# Side-chain swaps in a minibinder against a Desulfuromonadia NUDIX hydrolase

Target, a NUDIX hydrolase from Desulfuromonadia: MTEQKQTVVVTCLIRNAAAEILLIRHFRRGWELPQGRVEAGEALTAAVHREVLEETGTLIELGPLAAVWTKICAPPATIFGFTGIYRSGELVPSEETPEVRWFSPNDALGLVTHQVNHDRLQTLLYHSGGVIQRAYQARPFTILGVCRTSGSKRENGADSF

Starting minibinder, 63 residues: MSPREREDERRLQAFLREMRREFEELWEEGRPEGMSPEAFERWADEVLERFGARVRRYNARRR

In silico complex, binder last:
């Protein structure tokens, strides 16, 4: 029996034909990517489609898994990040996220000020392949070393592999 | 029910029907692991019901 359960979260960076990014406005955290908890018995990709619909009113063509964050501090979480392309639907705010809007990438980067959410946006926006893995702590926000190749802590200039 | 409320409901129902069709396509392309066809049907029904309820509440508050 563990002291805490791992929260599983999905998030998605959605682009439209104009290369704009879809953001939702959380009442406390500010502008952020659509995100939410995976429910029991729910596959990750099903959770992405559900959360995107629920928070934005949109349907997407979902791309492959792009990134994973592990929150090391309590309460622990694992966040699976995806990219997607807008397909259909009208922007429909929810009770919890009363604003939903398209932004240019530059505007999005300026609007998302919560440090964890900014790292997610930046990571997904510039994603170029593979699955990026990050561990982090909050308070203060700190990226830990799992996003690097082996030997990342050595300071010499010698080839580590 | 007012004419605007009836139109809102018709648009919502059309959207839910389109959404259901797109969920069926998702299932055909690579259904979520661990789901039987019956579990997927129930998941899709629940998602659409919850979304419809949220849209109705949102619309009611804006009237």
């Amino acid at each position: 029996m563990t002291e805490q359960k791992q929260t599983v979260v999905v998030t998605c960076l959605i682009r439209n034909a104009a290369a704009e990014i879809l953001l939702i406005r959380h009442f406390r955290r500010g502008w952020e990517l659509p995100q939410g908890r995976v429910e029991a018995g729910e596959a990750l990709t099903a959770a992405v489609h559900r959360e995107v619909l629920e928070e934005t009113g949109t349907l997407i063509e979902l791309g492959p898994l792009a990134a994973v964050w592990t929150k090391i501090c309590a309460p622990p979480a694992t966040i699976f990040g995806f990219t997607g392309i807008y397909r259909s639907g009208e922007l429909v705010p929810s009770e919890e996220t009363p604003e939903v809007r398209w932004f240019s990438p530059n505007d999005a980067l300026g609007l998302v000020t919560h440090q964890v959410n900014h790292d997610r946006l930046q990571t997904l926006l510039y994603h170029s392949g593979g699955v990026i893995q990050r561990a982090y702590q909050a308070r203060p926000f700190t990226i830990l070393g799992v996003c690097r190749t082996s030997g990342s802590k050595r300071e010499n200039g010698a080839d580590s592999f | 029910m007012s004419p605007r409320e009836r139109e809102d409901e018709r648009r919502l129902q059309a959207f839910l029907r389109e959404m259901r069709r797109e969920f069926e396509e998702l299932w055909e392309e690579g259904r979520p692991e661990g789901m039987s066809p019956e579990a997927f049907e129930r998941w899709a029904d629940e998602v659409l019901e919850r979304f419809g309820a949220r849209v109705r509440r949102y619309n009611a508050r804006r009237r």

The site centred on the target helix carrying Ala46, His49, Arg50, Leu53 and Glu54, together with Leu59 on a neighbouring strand and loops bearing the acidic Glu39, Glu42 and Glu95. The binder met it with two helices joined by a loop. All structures here were computed, and every statement about binding is a prediction from a modelled interface, not a measurement.

## R50Y

Swapping R50Y into helix 2 of the starting binder made predicted binding much weaker. Binder Arg50 had formed salt bridges with target Glu39 and Glu54, despite lying near the target's own Arg50. With neutral tyrosine, the binder could not be placed reliably, suggesting that this attraction outweighed the nearby repulsion.

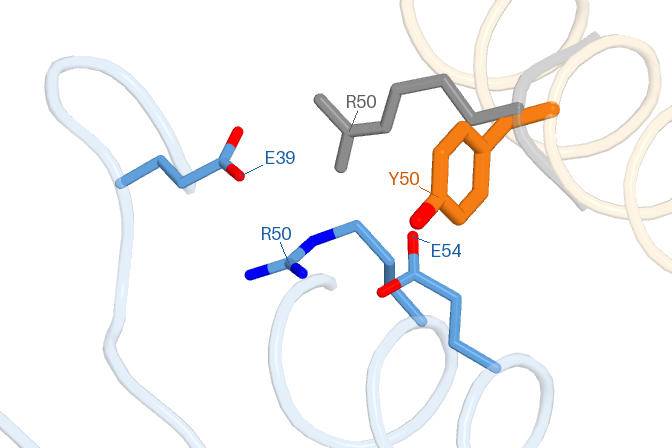
R50Y beside target Glu39, Arg50 and Glu54, with the old side chain gray, the new one orange and target residues blue. Here and below, any dashes link polar atoms that lie close in one sampled model; only those that persist from model to model count as bonds in the text.

## E22H and E33P

Together, E22H and E33P were predicted to strengthen binding greatly, and this variant became the running best. In helix 1, Glu22 had rested on target Leu59 and hydrogen-bonded to Ser88. His22 kept Leu59, reached His49 and bonded to the backbone of Ile60, while binder Glu18 took over the Ser88 bond.

Loop position 33 only grazed the target before and after, although proline may have stiffened the loop. The contacts pointed toward His22, but neither swap was tested alone.

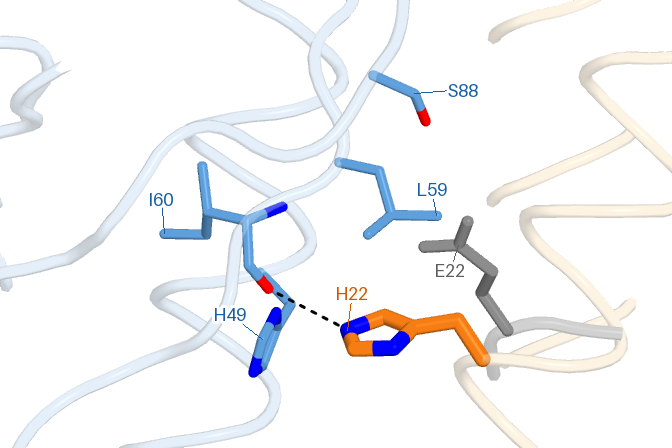
E22H with target His49, Leu59, Ile60 and Ser88.

## R11I and F23Y

Predicted binding was much weaker with R11I and F23Y, both in helix 1. Isoleucine gave up Arg11's salt bridge to target Glu90. Tyr23 settled against target His49, Leu53 and Leu59, a patch Phe23 had only brushed, while binder His22 lost His49. Either the missing charge pair or crowding by tyrosine could have been responsible.

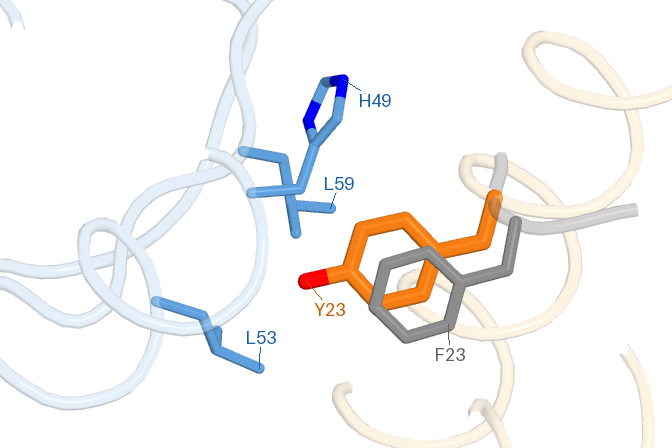
F23Y with target His49, Leu53 and Leu59.

## W43M

The helix 2 swap W43M was predicted to weaken binding sharply. Trp43 had lain against target Glu42 and Ala46 and hydrogen-bonded to Glu42. Methionine, which has neither a broad ring nor a side-chain NH donor, made no lasting contact, and binder Met35 also came away from target Ala43.

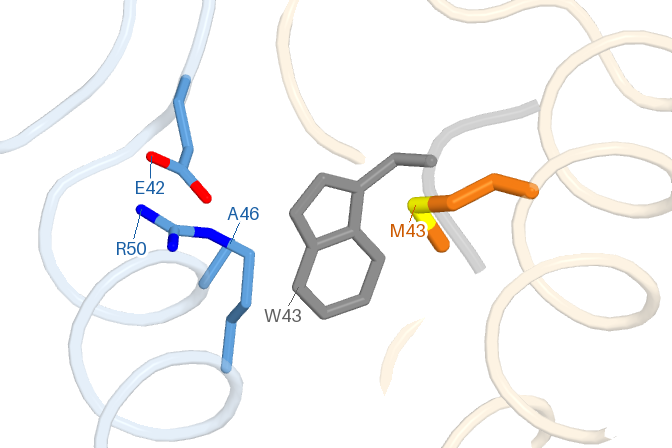
W43M with target Glu42, Ala46 and Arg50.

## E18Y

With E18Y in helix 1, predicted binding was weaker. Tyrosine touched target Leu59 and Ser88 but did not reproduce glutamate's hydrogen bond to Ser88. One turn away, binder His22 lost its contact with target His49 and its bond to Ile60, so the bulky ring seemed to unsettle its neighbour too.

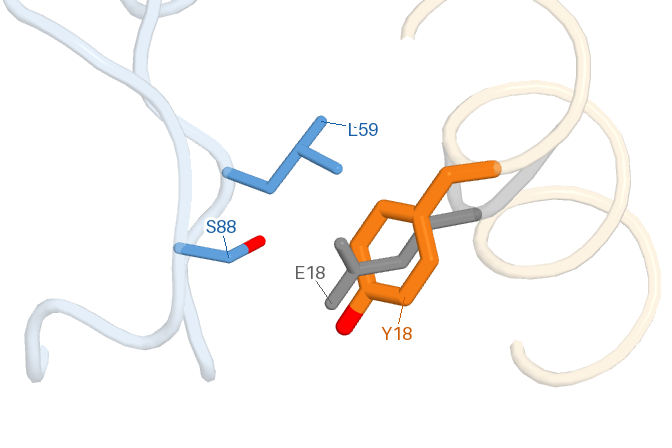
E18Y with target Leu59 and Ser88.

## P33M

P33M left predicted binding essentially unchanged, and Pro33 stayed. Proline had skimmed target Ala43 and Thr45, and methionine skimmed only Ala43. This tolerance suggested that proline's rigidity mattered little at this loop position.

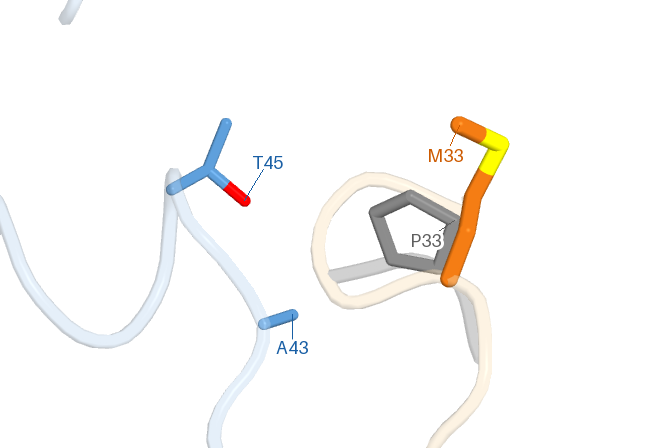
P33M with target Ala43 and Thr45.

## M19A and L26P

The variant combining M19A and L26P had far weaker predicted binding. Met19 had covered target Leu53 and Leu59, and Leu26 had leaned on target His49. Neither replacement held a contact, and the binder docked differently. Alanine removes hydrophobic surface and proline can disrupt a helix, so either swap could have displaced helix 1.

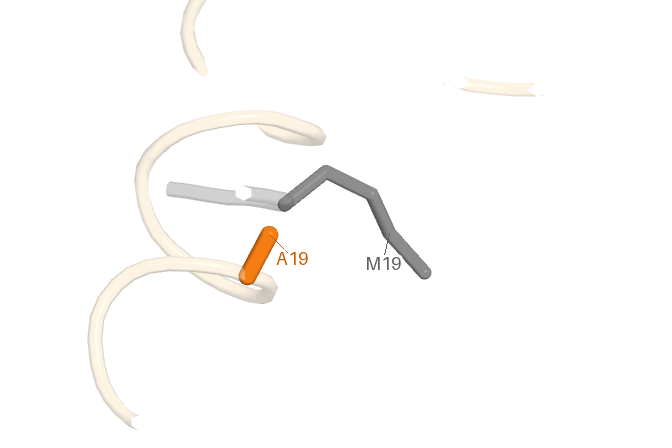
M19A with the old binder laid onto the new pose and no target residue near enough to draw.

## P32F

P32F was predicted to strengthen binding and joined the running best. In the binder's loop, Pro32 had touched target Ala43 and Ala46, whereas phenylalanine spanned Thr45, Ala46 and His49. The larger ring probably covered that helix face more fully. Nearby, binder Phe23 gained target Leu53 and binder His22 lost target His49.

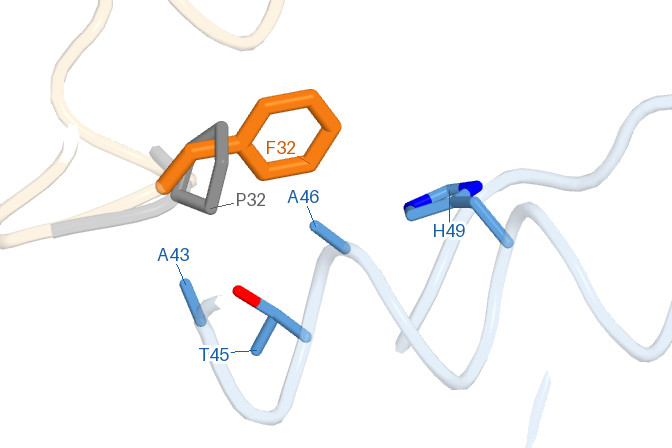
P32F with target Ala43, Thr45, Ala46 and His49.

## F51P

Putting F51P into helix 2 left predicted binding far weaker. Phe51 had sat on target Leu53 and Gly57, and the proline variant yielded no trustworthy arrangement of the complex. Proline removes both the aromatic ring and a backbone NH, so it may have damaged the interface and the helix at once.

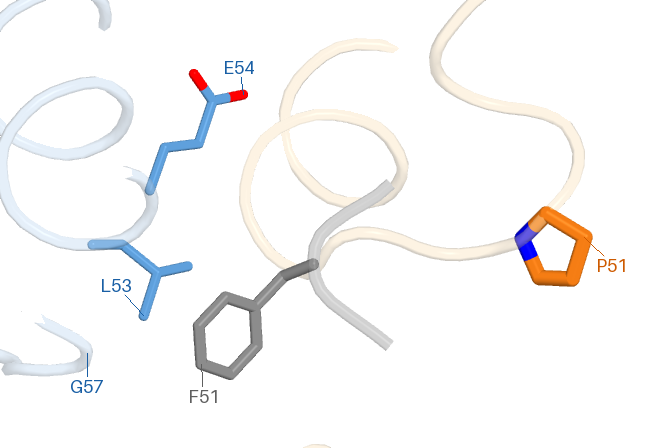
F51P laid onto the earlier design's pose, with target Leu53, Glu54 and Gly57.

## E29R

The charge reversal E29R made no appreciable difference to predicted binding and was not kept. Neither glutamate nor arginine engaged the target consistently from this helix 1 position, which probably explained the indifference to charge.

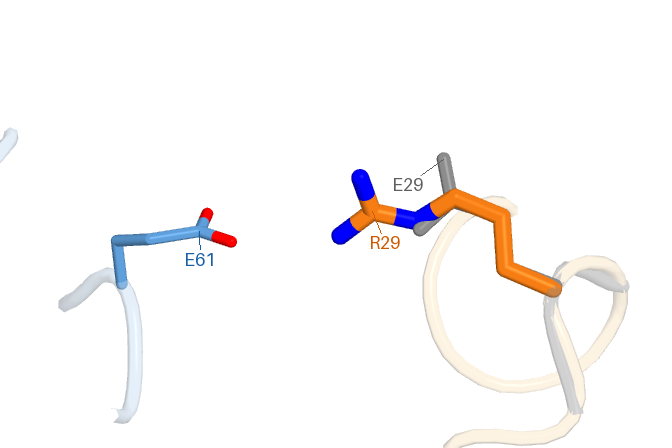
E29R with target Glu61.

## R31L

Predicted binding was stronger with R31L, which was carried forward. Both residues hydrogen-bonded to target Thr45 through the binder's loop backbone. Elsewhere, binder Val55 gained target Val92 and binder Phe23 lost target Leu53. These contacts did not clearly explain the gain; an effect on loop shape was one possibility.

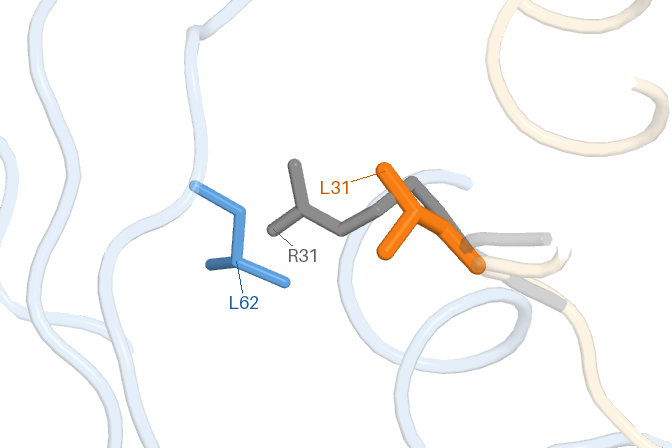
R31L with target Leu62.

## F51L

F51L was predicted to weaken binding considerably. Leucine kept target Leu53 but missed Gly57. Although some packing appeared elsewhere, binder Arg11 lost its salt bridge to target Glu90, and binder Phe15 left target Leu59 and Gly89. Glycine exposes backbone on which a flat ring can lie, and the shorter, branched leucine apparently could not fill that role.

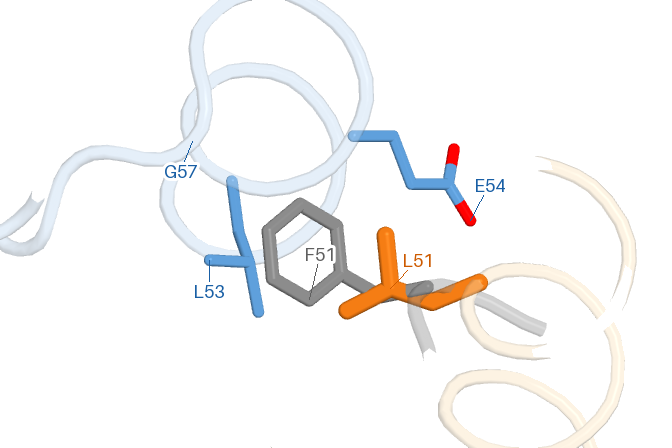
F51L with target Leu53, Glu54 and Gly57.

## L31F

After L31F, predicted binding was about the same, so Leu31 remained. The hydrogen bond to target Thr45 persisted, as one made by the backbone can, and the aromatic ring added no contact.

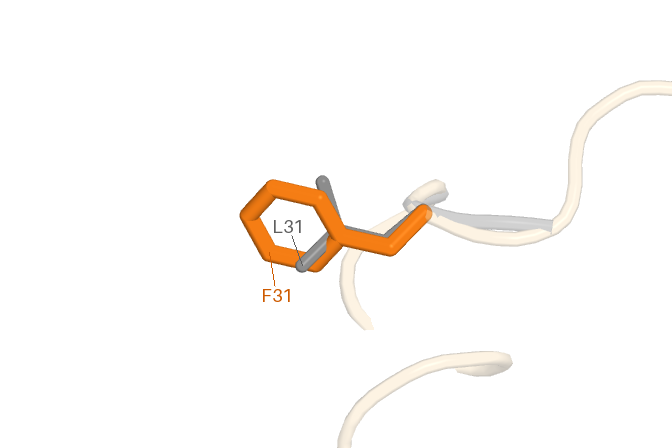
L31F, with no target residue near enough to draw.

## F32W and L48I

Pairing F32W with L48I gave much weaker predicted binding. Trp32 retained target Thr45, Ala46 and His49 and added Ala43, while position 48 in helix 2 lost only a glancing touch on target Leu53. The contacts did not account for the drop. Tryptophan might have been too bulky, or beta-branched isoleucine might have disturbed the helix.

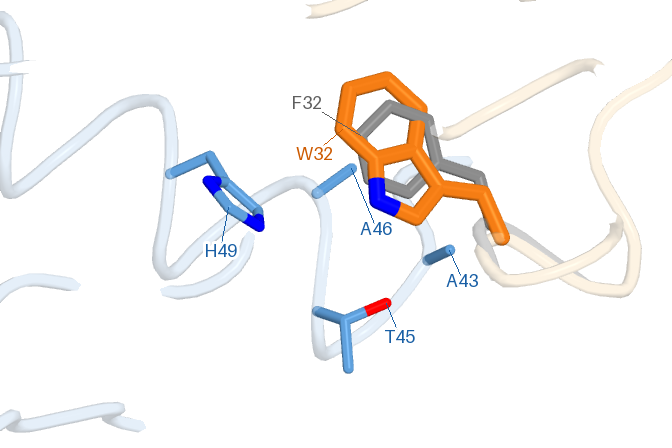
F32W with target Ala43, Thr45, Ala46 and His49.

## W43M alongside Leu31 and Phe32

Repeated on the updated running best, W43M again made predicted binding much weaker. The contacts with target Glu42 and Ala46 vanished, and binder Leu31 and Phe32 both let go of target Thr45. Trp43 therefore appeared to support the adjoining loop as well as meeting the target itself.

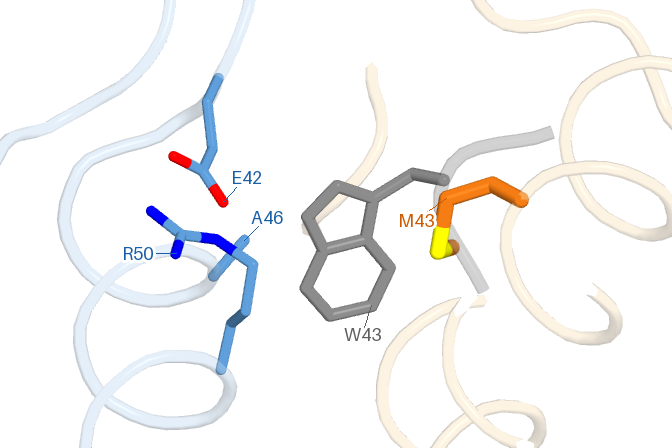
W43M with target Glu42, Ala46 and Arg50.

## M35E and F51W

M35E and F51W together were predicted to weaken binding greatly. In the loop, Glu35 lost methionine's contact with target Ala43. Trp51 kept target Leu53 and Gly57 and extended to Glu54 and Val92, but binder Val55 lost Val92. An added negative charge near an acidic target loop and an oversized ring were both plausible causes.

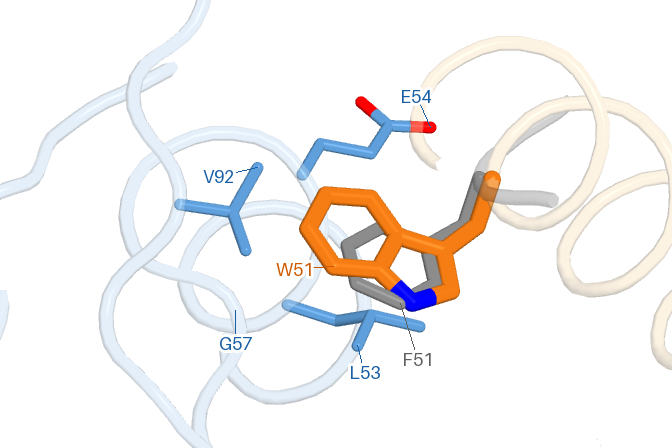
F51W with target Leu53, Glu54, Gly57 and Val92.

## M35S

On its own, M35S produced far weaker predicted binding. Short, polar serine did not maintain the contact with target Ala43, and binder Phe32 slipped off target Thr45 and His49. Methionine's long nonpolar chain likely helped seat the loop. Its loss might also have sufficed in the preceding pair, leaving the effect of F51W unresolved.

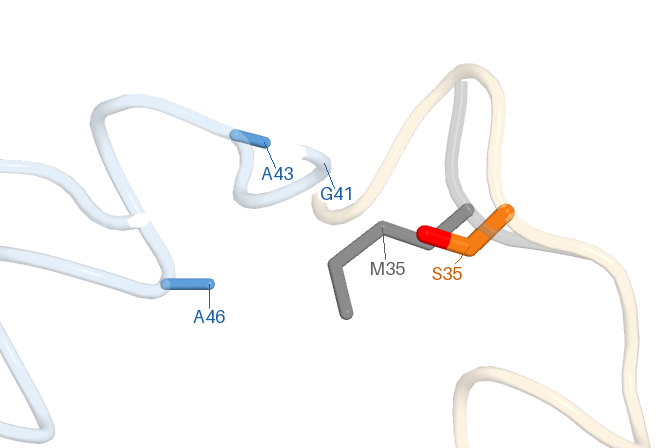
M35S with target Gly41, Ala43 and Ala46.

## W43F

Predicted binding was much weaker with W43F. Phenylalanine only brushed target Glu42 and Arg50, losing tryptophan's hydrogen bond and close packing, and binder Met35 left target Ala43. Taken with W43M, this suggested that the position needed the indole's size, its NH or both.

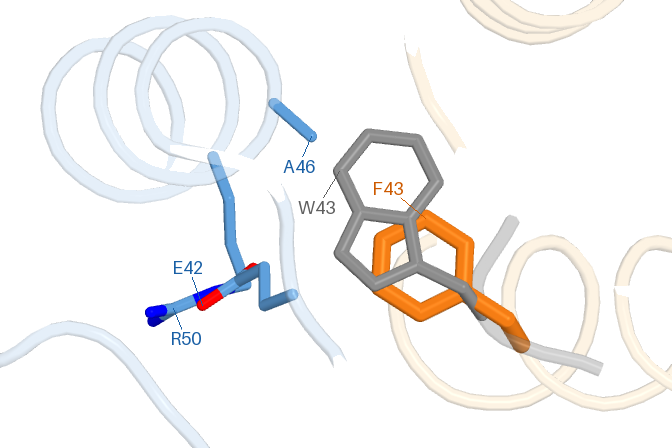
W43F with target Glu42, Ala46 and Arg50.

## The best design and what the predictions favor

The best design was the R31L variant, which also carried E22H, P32F and E33P. Its predicted binding was much stronger than that of the start, and its interface was modelled with confidence.

Final sequence: MSPREREDERRLQAFLREMRRHFEELWEEGLFPGMSPEAFERWADEVLERFGARVRRYNARRR

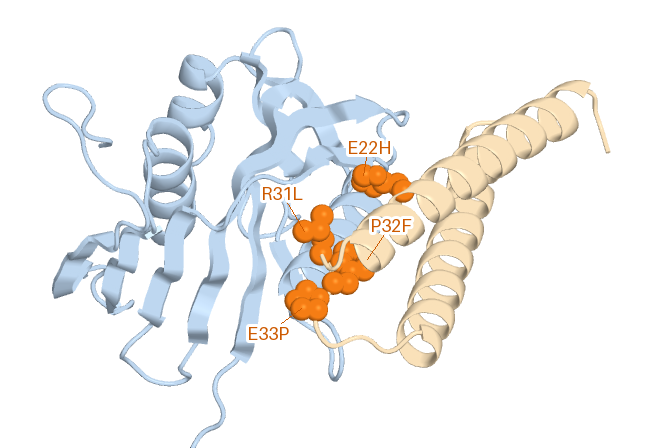
The whole final complex, with the target pale blue, the binder pale orange and side chains that differ from the start as orange spheres.

The predictions favor a hydrophobic centre over target Leu53, Gly57 and Leu59, supplied by binder Phe15, Met19 and Phe51, with phenylalanine preferred to leucine or proline at 51. Beside it, they favor side chains that both pack and hydrogen-bond: Glu18 toward target Ser88, His22 toward the backbone of target Ile60, and especially Trp43 toward target Glu42.

In the binder's loop, the preferred residues are phenylalanine at 32, methionine at 35 and a hydrophobic residue such as leucine or phenylalanine at 31. The target's acidic rim suits arginine, most clearly at binder position 50. Binder Arg11 and Arg57 also formed salt bridges, but neither was tested alone. Positions 29 and 33 tolerated the swaps tried.

The models argue against proline in the contacting helices, smaller side chains at 35, 43 or 51, and tyrosine in place of the charged residues at 18 or 50. Extra contact alone is a poor guide: the paired variants containing Tyr23, Trp32 or Trp51 all touched more of the target at those positions, yet were predicted to bind much more weakly.